# Designing a minibinder for a secretion system sorting domain protein

The target is a bacterial secretion system C-terminal sorting domain-containing protein.

Target sequence: MWRNPTGINRFPERTFIDKIPSLTTGVLRIRFGLAKEGYVNIQVYDLTGRCVETIVNKRMGRGYYNITRSFYSHPDGVYFVKMRVGEISRMEKIIRLR

Starting minibinder: QNLSNLTRRNAKRMIAAYRFMRDDFRAYRASGMSAAEARRRIRARVDRYVERHPSLEPYRRVLYEWLDELVEELR

All structures and binding outcomes here are computed predictions, with no affinity measurement behind them.

## Helix 1 and the N-terminal loop

The first candidate puts methionine in place of the binder's Ile15, a helix 1 residue resting against the target's Tyr45, Leu47, Gly49 and Phe80. Computed binding goes down sharply, and no reliable pose emerges. A flexible, unbranched chain may fill this site less well than compact isoleucine.

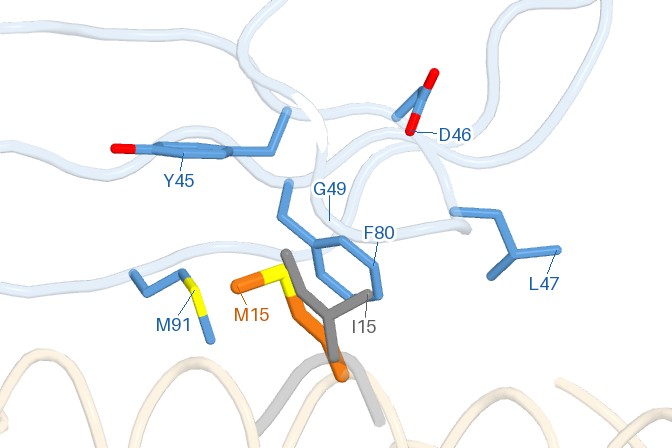
Methionine (orange) replaces the binder's Ile15 (gray) near target residues (blue) including Tyr45, Leu47, Gly49 and Phe80. Throughout, dashed lines are the polar contacts of just the one model drawn; the text goes by what most predictions agree on, which may be fewer bonds.

Next comes aspartate in place of Ser4, which lies in the binder's N-terminal loop and grazes the target's Ser89. This is a predicted gain, and the candidate becomes the incumbent. Asp4 only brushes the target's Arg84. Ile15 now also reaches the target's Met91, while the binder's Arg8 loses its hydrogen bond to Tyr45. A negative charge may suit the basic surface nearby, though the contacts do not settle it.

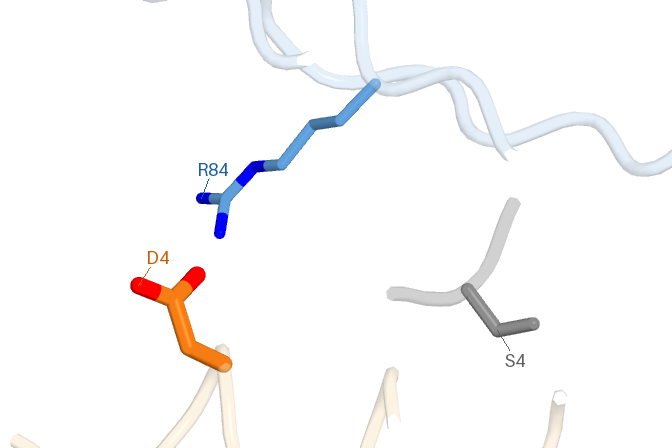
Aspartate replaces Ser4 near the target's Arg84, with the old binder laid onto the new pose.

With Asp4 carried forward, methionine is tried again in place of Ile15, which touches the target's Tyr45, Leu47, Gly49, Phe80 and Met91. The candidate ranks lower. Met15 lets go of Leu47 and Gly49, and other binder contacts with Tyr45 and Met91 disappear. Asp4 gains a salt bridge to the target's Arg90 and contacts with Ile88 and Ser89, but these apparently cannot offset the poorer fit.

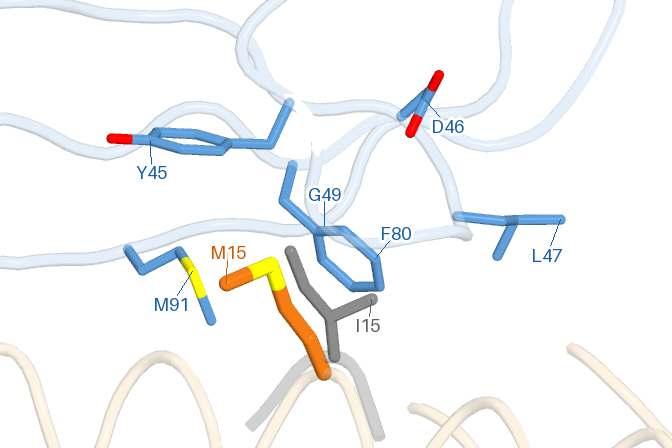
Methionine replaces Ile15 near the target's Tyr45, Leu47, Gly49, Phe80 and Met91.

Farther along helix 1, histidine goes in place of Arg22, which skims the target's Leu47. The result is a much poorer predicted binder. His22 settles against Leu47 and the binder's loop gains contacts, but Ile15 loses Leu47, and Arg8 and Met14 lose the target's Tyr45 and Met91. The ring may gain its contact by disturbing the seating of the helix.

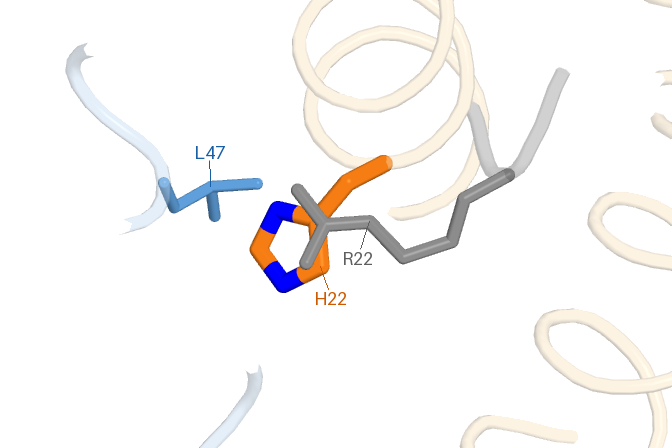
Histidine replaces Arg22 beside the target's Leu47.

## Helices 1 and 3 around the target's Lys93

One candidate combines serine in place of Met14, glutamate in place of Tyr18 and tryptophan in place of Glu69. Met14 touches the target's Met91, and Tyr18 lies across Leu47, Val78, Phe80 and Lys93. Glu69, on helix 3, forms a salt bridge with that lysine. The predicted loss is large, with no dependable pose. Removing both nonpolar surface and a charge pair is a plausible cause, but no single substitution can be blamed.

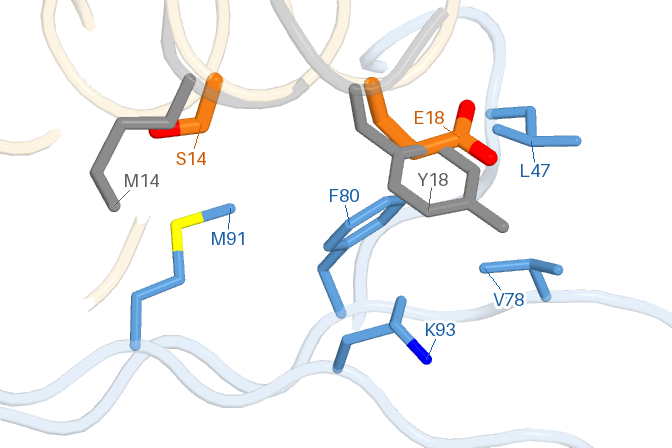
Glutamate replaces Tyr18 and serine replaces Met14 near the target's Leu47, Val78, Phe80, Met91 and Lys93, with the variant laid onto the earlier pose.

Another has arginine in place of Lys12, aspartate in place of Glu65 and leucine in place of Glu69. Lys12 and Glu65 make glancing contact with the target's Gly49 and Lys19 respectively, while Glu69 pairs with Lys93. It ranks far lower and cannot be placed reliably. Only the leucine removes a charge, making it the natural suspect, though this candidate does not isolate it.

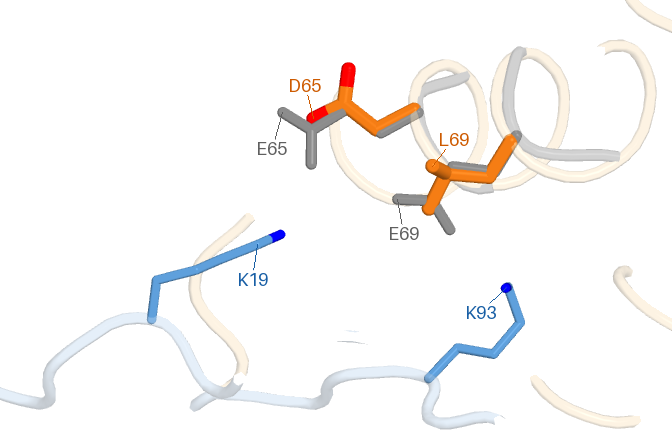
Leucine replaces Glu69 and aspartate replaces Glu65 near the target's Lys93 and Lys19, with the variant laid onto the earlier pose.

## The N-terminal end and the aromatic contacts

Asparagine now goes in place of Gln1, serine in place of Asn2 and aspartate in place of Arg8. The first two have no lasting contact with the target, and Arg8 leans on its Tyr45. Computed binding goes up, and all three substitutions pass into the new incumbent.

The pose shifts. Asp8 forms a salt bridge with the target's Lys82, Asp4 forms one with Arg90, and Ser2 grazes Arg90. The binder's Leu3 lies against Met91 and hydrogen-bonds to it backbone to backbone, as Asn5 does with Ser89. Met14 and Trp66 release Met91, and Ile15 releases Gly49. Reversing the charge near Lys82 is an appealing explanation, but the credit belongs to the set.

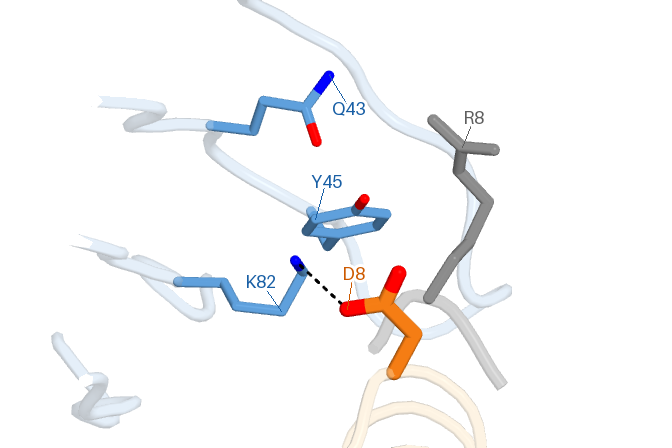
Aspartate replaces Arg8 near the target's Gln43, Tyr45 and Lys82.

The next candidate carries tyrosine in place of Ser2, glutamine in place of Asp4 and tryptophan in place of Tyr18. Ser2 and Asp4 both meet the target's Arg90, and Tyr18 covers Leu47, Val78, Phe80 and Lys93. The combination is predicted to be very harmful. Tyr2 finds the target's Phe16, Ile17 and Ile88, but Gln4 holds nothing steadily, the backbone bonds from Leu3 and Asn5 vanish, and Trp18 misses Leu47. The loop's new contacts seem a poor exchange for its old ones.

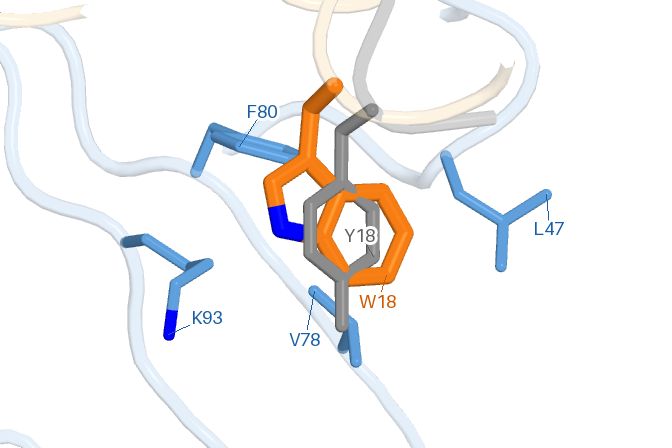
Tryptophan replaces Tyr18 near the target's Leu47, Val78, Phe80 and Lys93.

On helix 3, valine goes in place of Trp66, whose ring rests on the target's Phe80 and Lys93. Computed binding goes down steeply, leaving no trustworthy pose. Valine is nonpolar too, but probably too small to span this surface or support the neighbouring binder side chains.

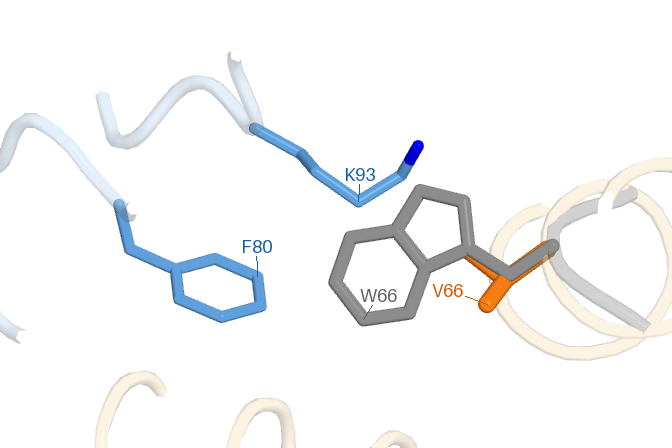
Valine replaces Trp66 near the target's Phe80 and Lys93, with the variant laid onto the earlier pose.

## The charged contacts and the edge by Leu47

Serine in place of Asp4 is combined with glycine in place of both Asp8 and Asn10. The aspartates pair with the target's Arg90 and Lys82, while Asn10 has no regular partner. This candidate ranks far lower. Ser4 merely brushes the target's Ser89, and Gly8 its Tyr45 and Lys82. The salt bridges and the loop's backbone bonds are gone, although Leu6, Ala11 and Met14 add nonpolar contacts. Lost charge pairing could explain this, as could glycines loosening helix 1.

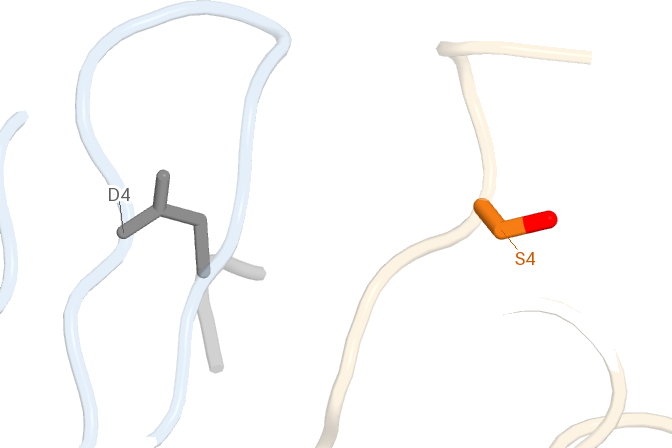
Serine replaces Asp4, with the old binder laid onto the new pose and no target residue close enough to draw.

Histidine is then tried in place of the binder's Arg19, which lies along the target's Leu47. A large predicted loss follows, and the pose is uncertain. Arginine's long aliphatic stem may cover the leucine in a way that a short ring cannot.

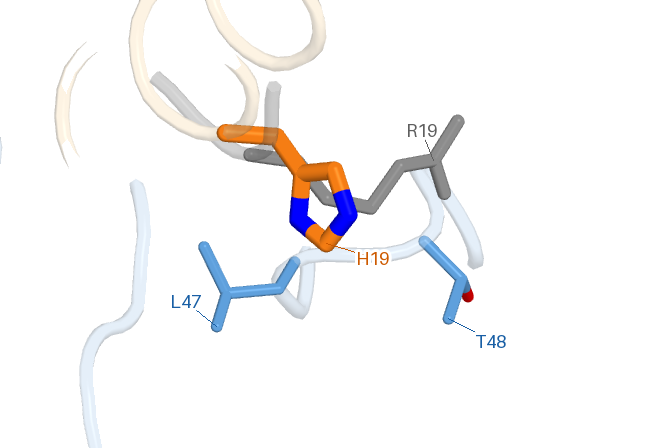
Histidine replaces Arg19 near the target's Leu47 and Thr48.

Leucine in place of Glu69, the partner of the target's Lys93, now comes on its own. It gives a much poorer predicted binder, without a credible pose. This substitution is therefore damaging by itself, most likely because leucine cannot pair with the lysine's charge.

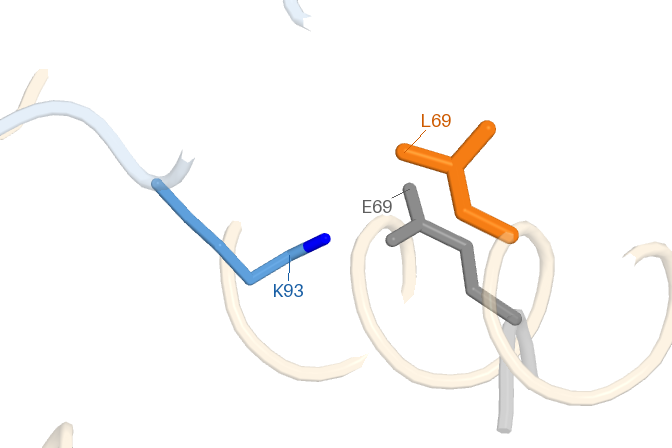
Leucine replaces Glu69 beside the target's Lys93.

## The nonpolar surface from Met91 to Leu47

Alanine in place of Leu3, histidine in place of Ala11 and aspartate in place of Trp66 come together. Leu3 and Ala11 both touch the target's Met91, Leu3 through its backbone as well, and Trp66 covers Phe80 and Lys93. Computed binding goes down greatly, and no convincing complex forms. Less cover for Met91, crowding at position 11 and a charge beside Phe80 could each contribute.

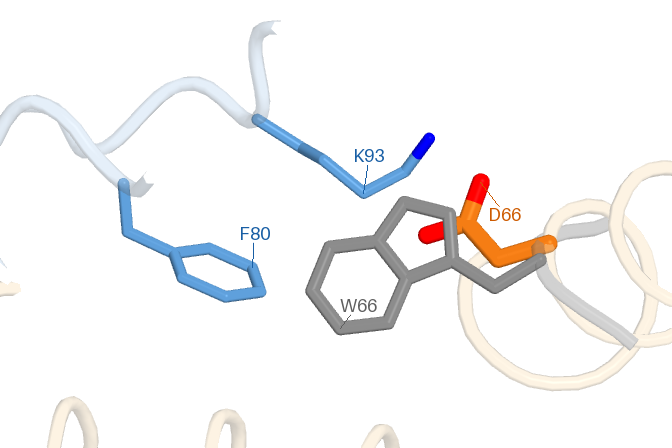
Aspartate replaces Trp66 near the target's Phe80 and Lys93, with the variant laid onto the earlier pose.

A related candidate has methionine in place of Leu3, histidine in place of Arg19 and aspartate in place of Trp66, altering the contacts with the target's Met91, Leu47, and Phe80 and Lys93 respectively. It too ranks far lower and lacks a reliable pose. His19 was already costly alone, so little can be learned about the other substitutions.

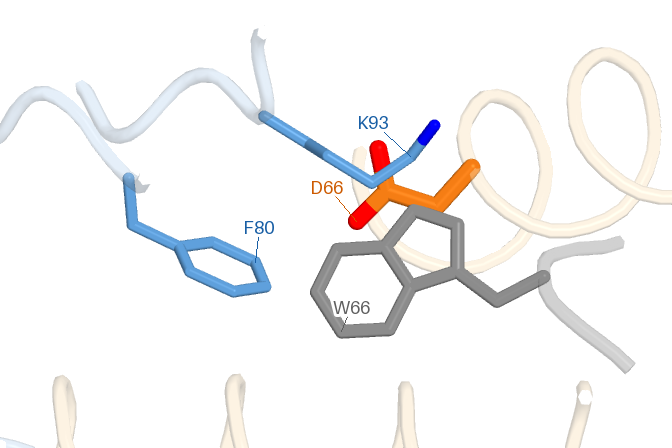
Aspartate replaces Trp66 beside the target's Phe80 and Lys93.

Valine goes in place of Tyr18, which spans the target's Leu47, Val78, Phe80 and Lys93. The substitution is predicted to be very harmful, with no well-defined pose. Valine presumably cannot reach across this patch. Given that tryptophan also fared badly, albeit alongside other changes, shape may matter as well as size.

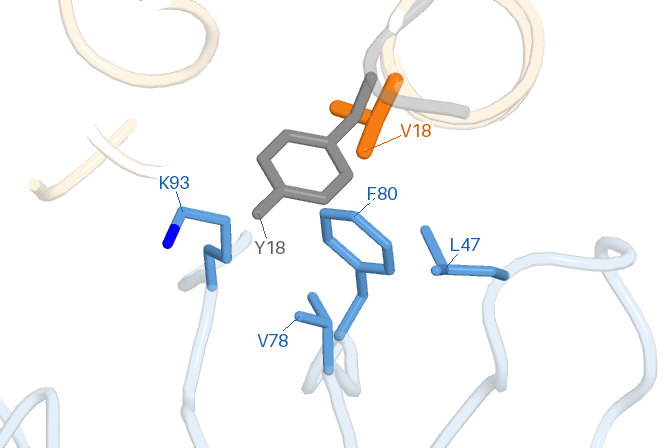
Valine replaces Tyr18 near the target's Leu47, Val78, Phe80 and Lys93.

Next are phenylalanine in place of Leu3, glycine in place of Asp4 and threonine in place of Ile15. Leu3 holds the target's Met91, Asp4 pairs with Arg90, and Ile15 touches Tyr45, Leu47, Phe80 and Met91. The predicted loss is large. Phe3 and Gly4 make no lasting contact, Asn5 loses its backbone bond, and Thr15 touches only Gly49 and Phe80. Loop and helix both appear weakened, despite new contacts from Leu6, Asp8 and Ala11.

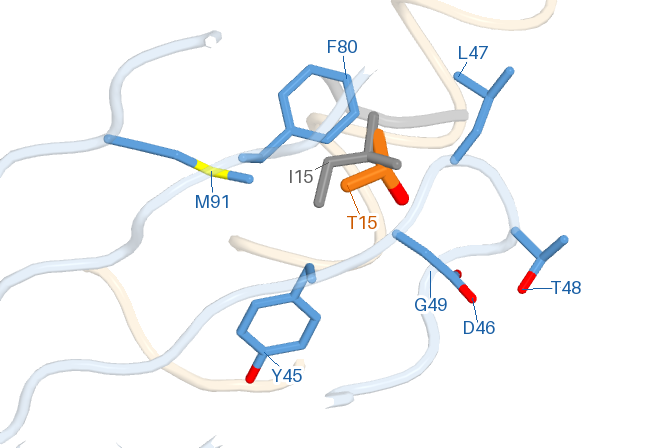
Threonine replaces Ile15 near the target's Tyr45, Leu47, Gly49, Phe80 and Met91.

Phenylalanine alone in place of Ile15 brings a ring to the same site among the target's Tyr45, Leu47, Phe80 and Met91. Computed binding goes down sharply, and the binder has no dependable placement. The ring is nonpolar but probably too bulky.

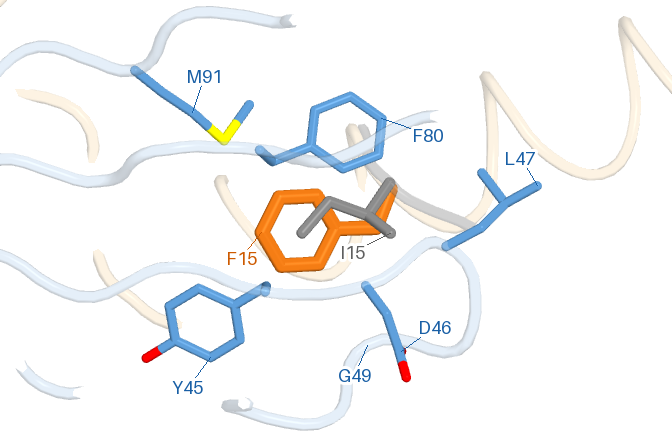
Phenylalanine replaces Ile15 near the target's Tyr45, Leu47, Phe80 and Met91.

Tyrosine in place of Ile15 presents a ring with a hydroxyl to those same target residues. This is also a far poorer predicted binder, again with an unresolved pose. Together with the methionine and phenylalanine results, it suggests a site that selects for isoleucine's compact, branched shape.

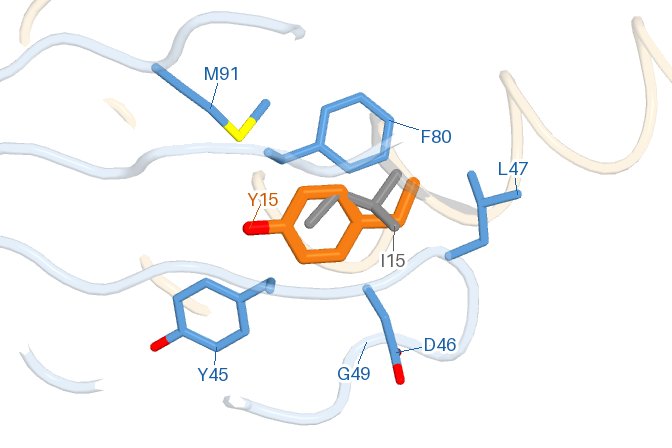
Tyrosine replaces Ile15 near the target's Tyr45, Leu47, Phe80 and Met91.

## The whole interface

The best design is the incumbent carrying Asn1, Ser2, Asp4 and Asp8. It ranks far higher than the start in predicted binding, and its interface is modelled with confidence.

Final sequence: NSLDNLTDRNAKRMIAAYRFMRDDFRAYRASGMSAAEARRRIRARVDRYVERHPSLEPYRRVLYEWLDELVEELR

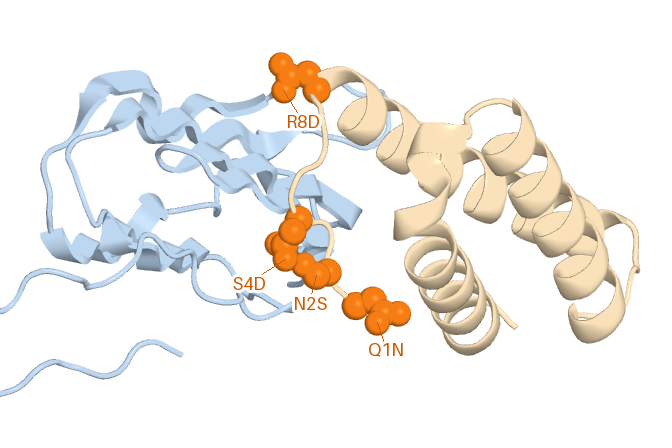
The final complex shows the target in pale blue and the binder in pale orange, with side chains that differ from the start as orange spheres.

The predictions favor a binder that closely covers the target's Tyr45, Leu47, Val78, Phe80 and Met91. That means compact, branched isoleucine at binder position 15, broad aromatics at Tyr18 and Trp66, and long Arg19 along Leu47. Leu3, Leu6 and Ala11 also meet Met91, and Lys12 hydrogen-bonds to the backbone of Gly49, although none of these is tested alone.

Around this patch, the predictions favor acidic side chains facing the target's basic ones: Asp4 with Arg90, Asp8 with Lys82 and Glu69 with Lys93. They also favor an N-terminal loop whose backbone pairs with the target's strand at Ser89 and Met91.

The changes to avoid, on the same computed evidence, are methionine or an aromatic ring at position 15, small side chains at 18 or 66, histidine at 19 or 22, a nonpolar residue at 69, and combinations that pull the loop off that strand.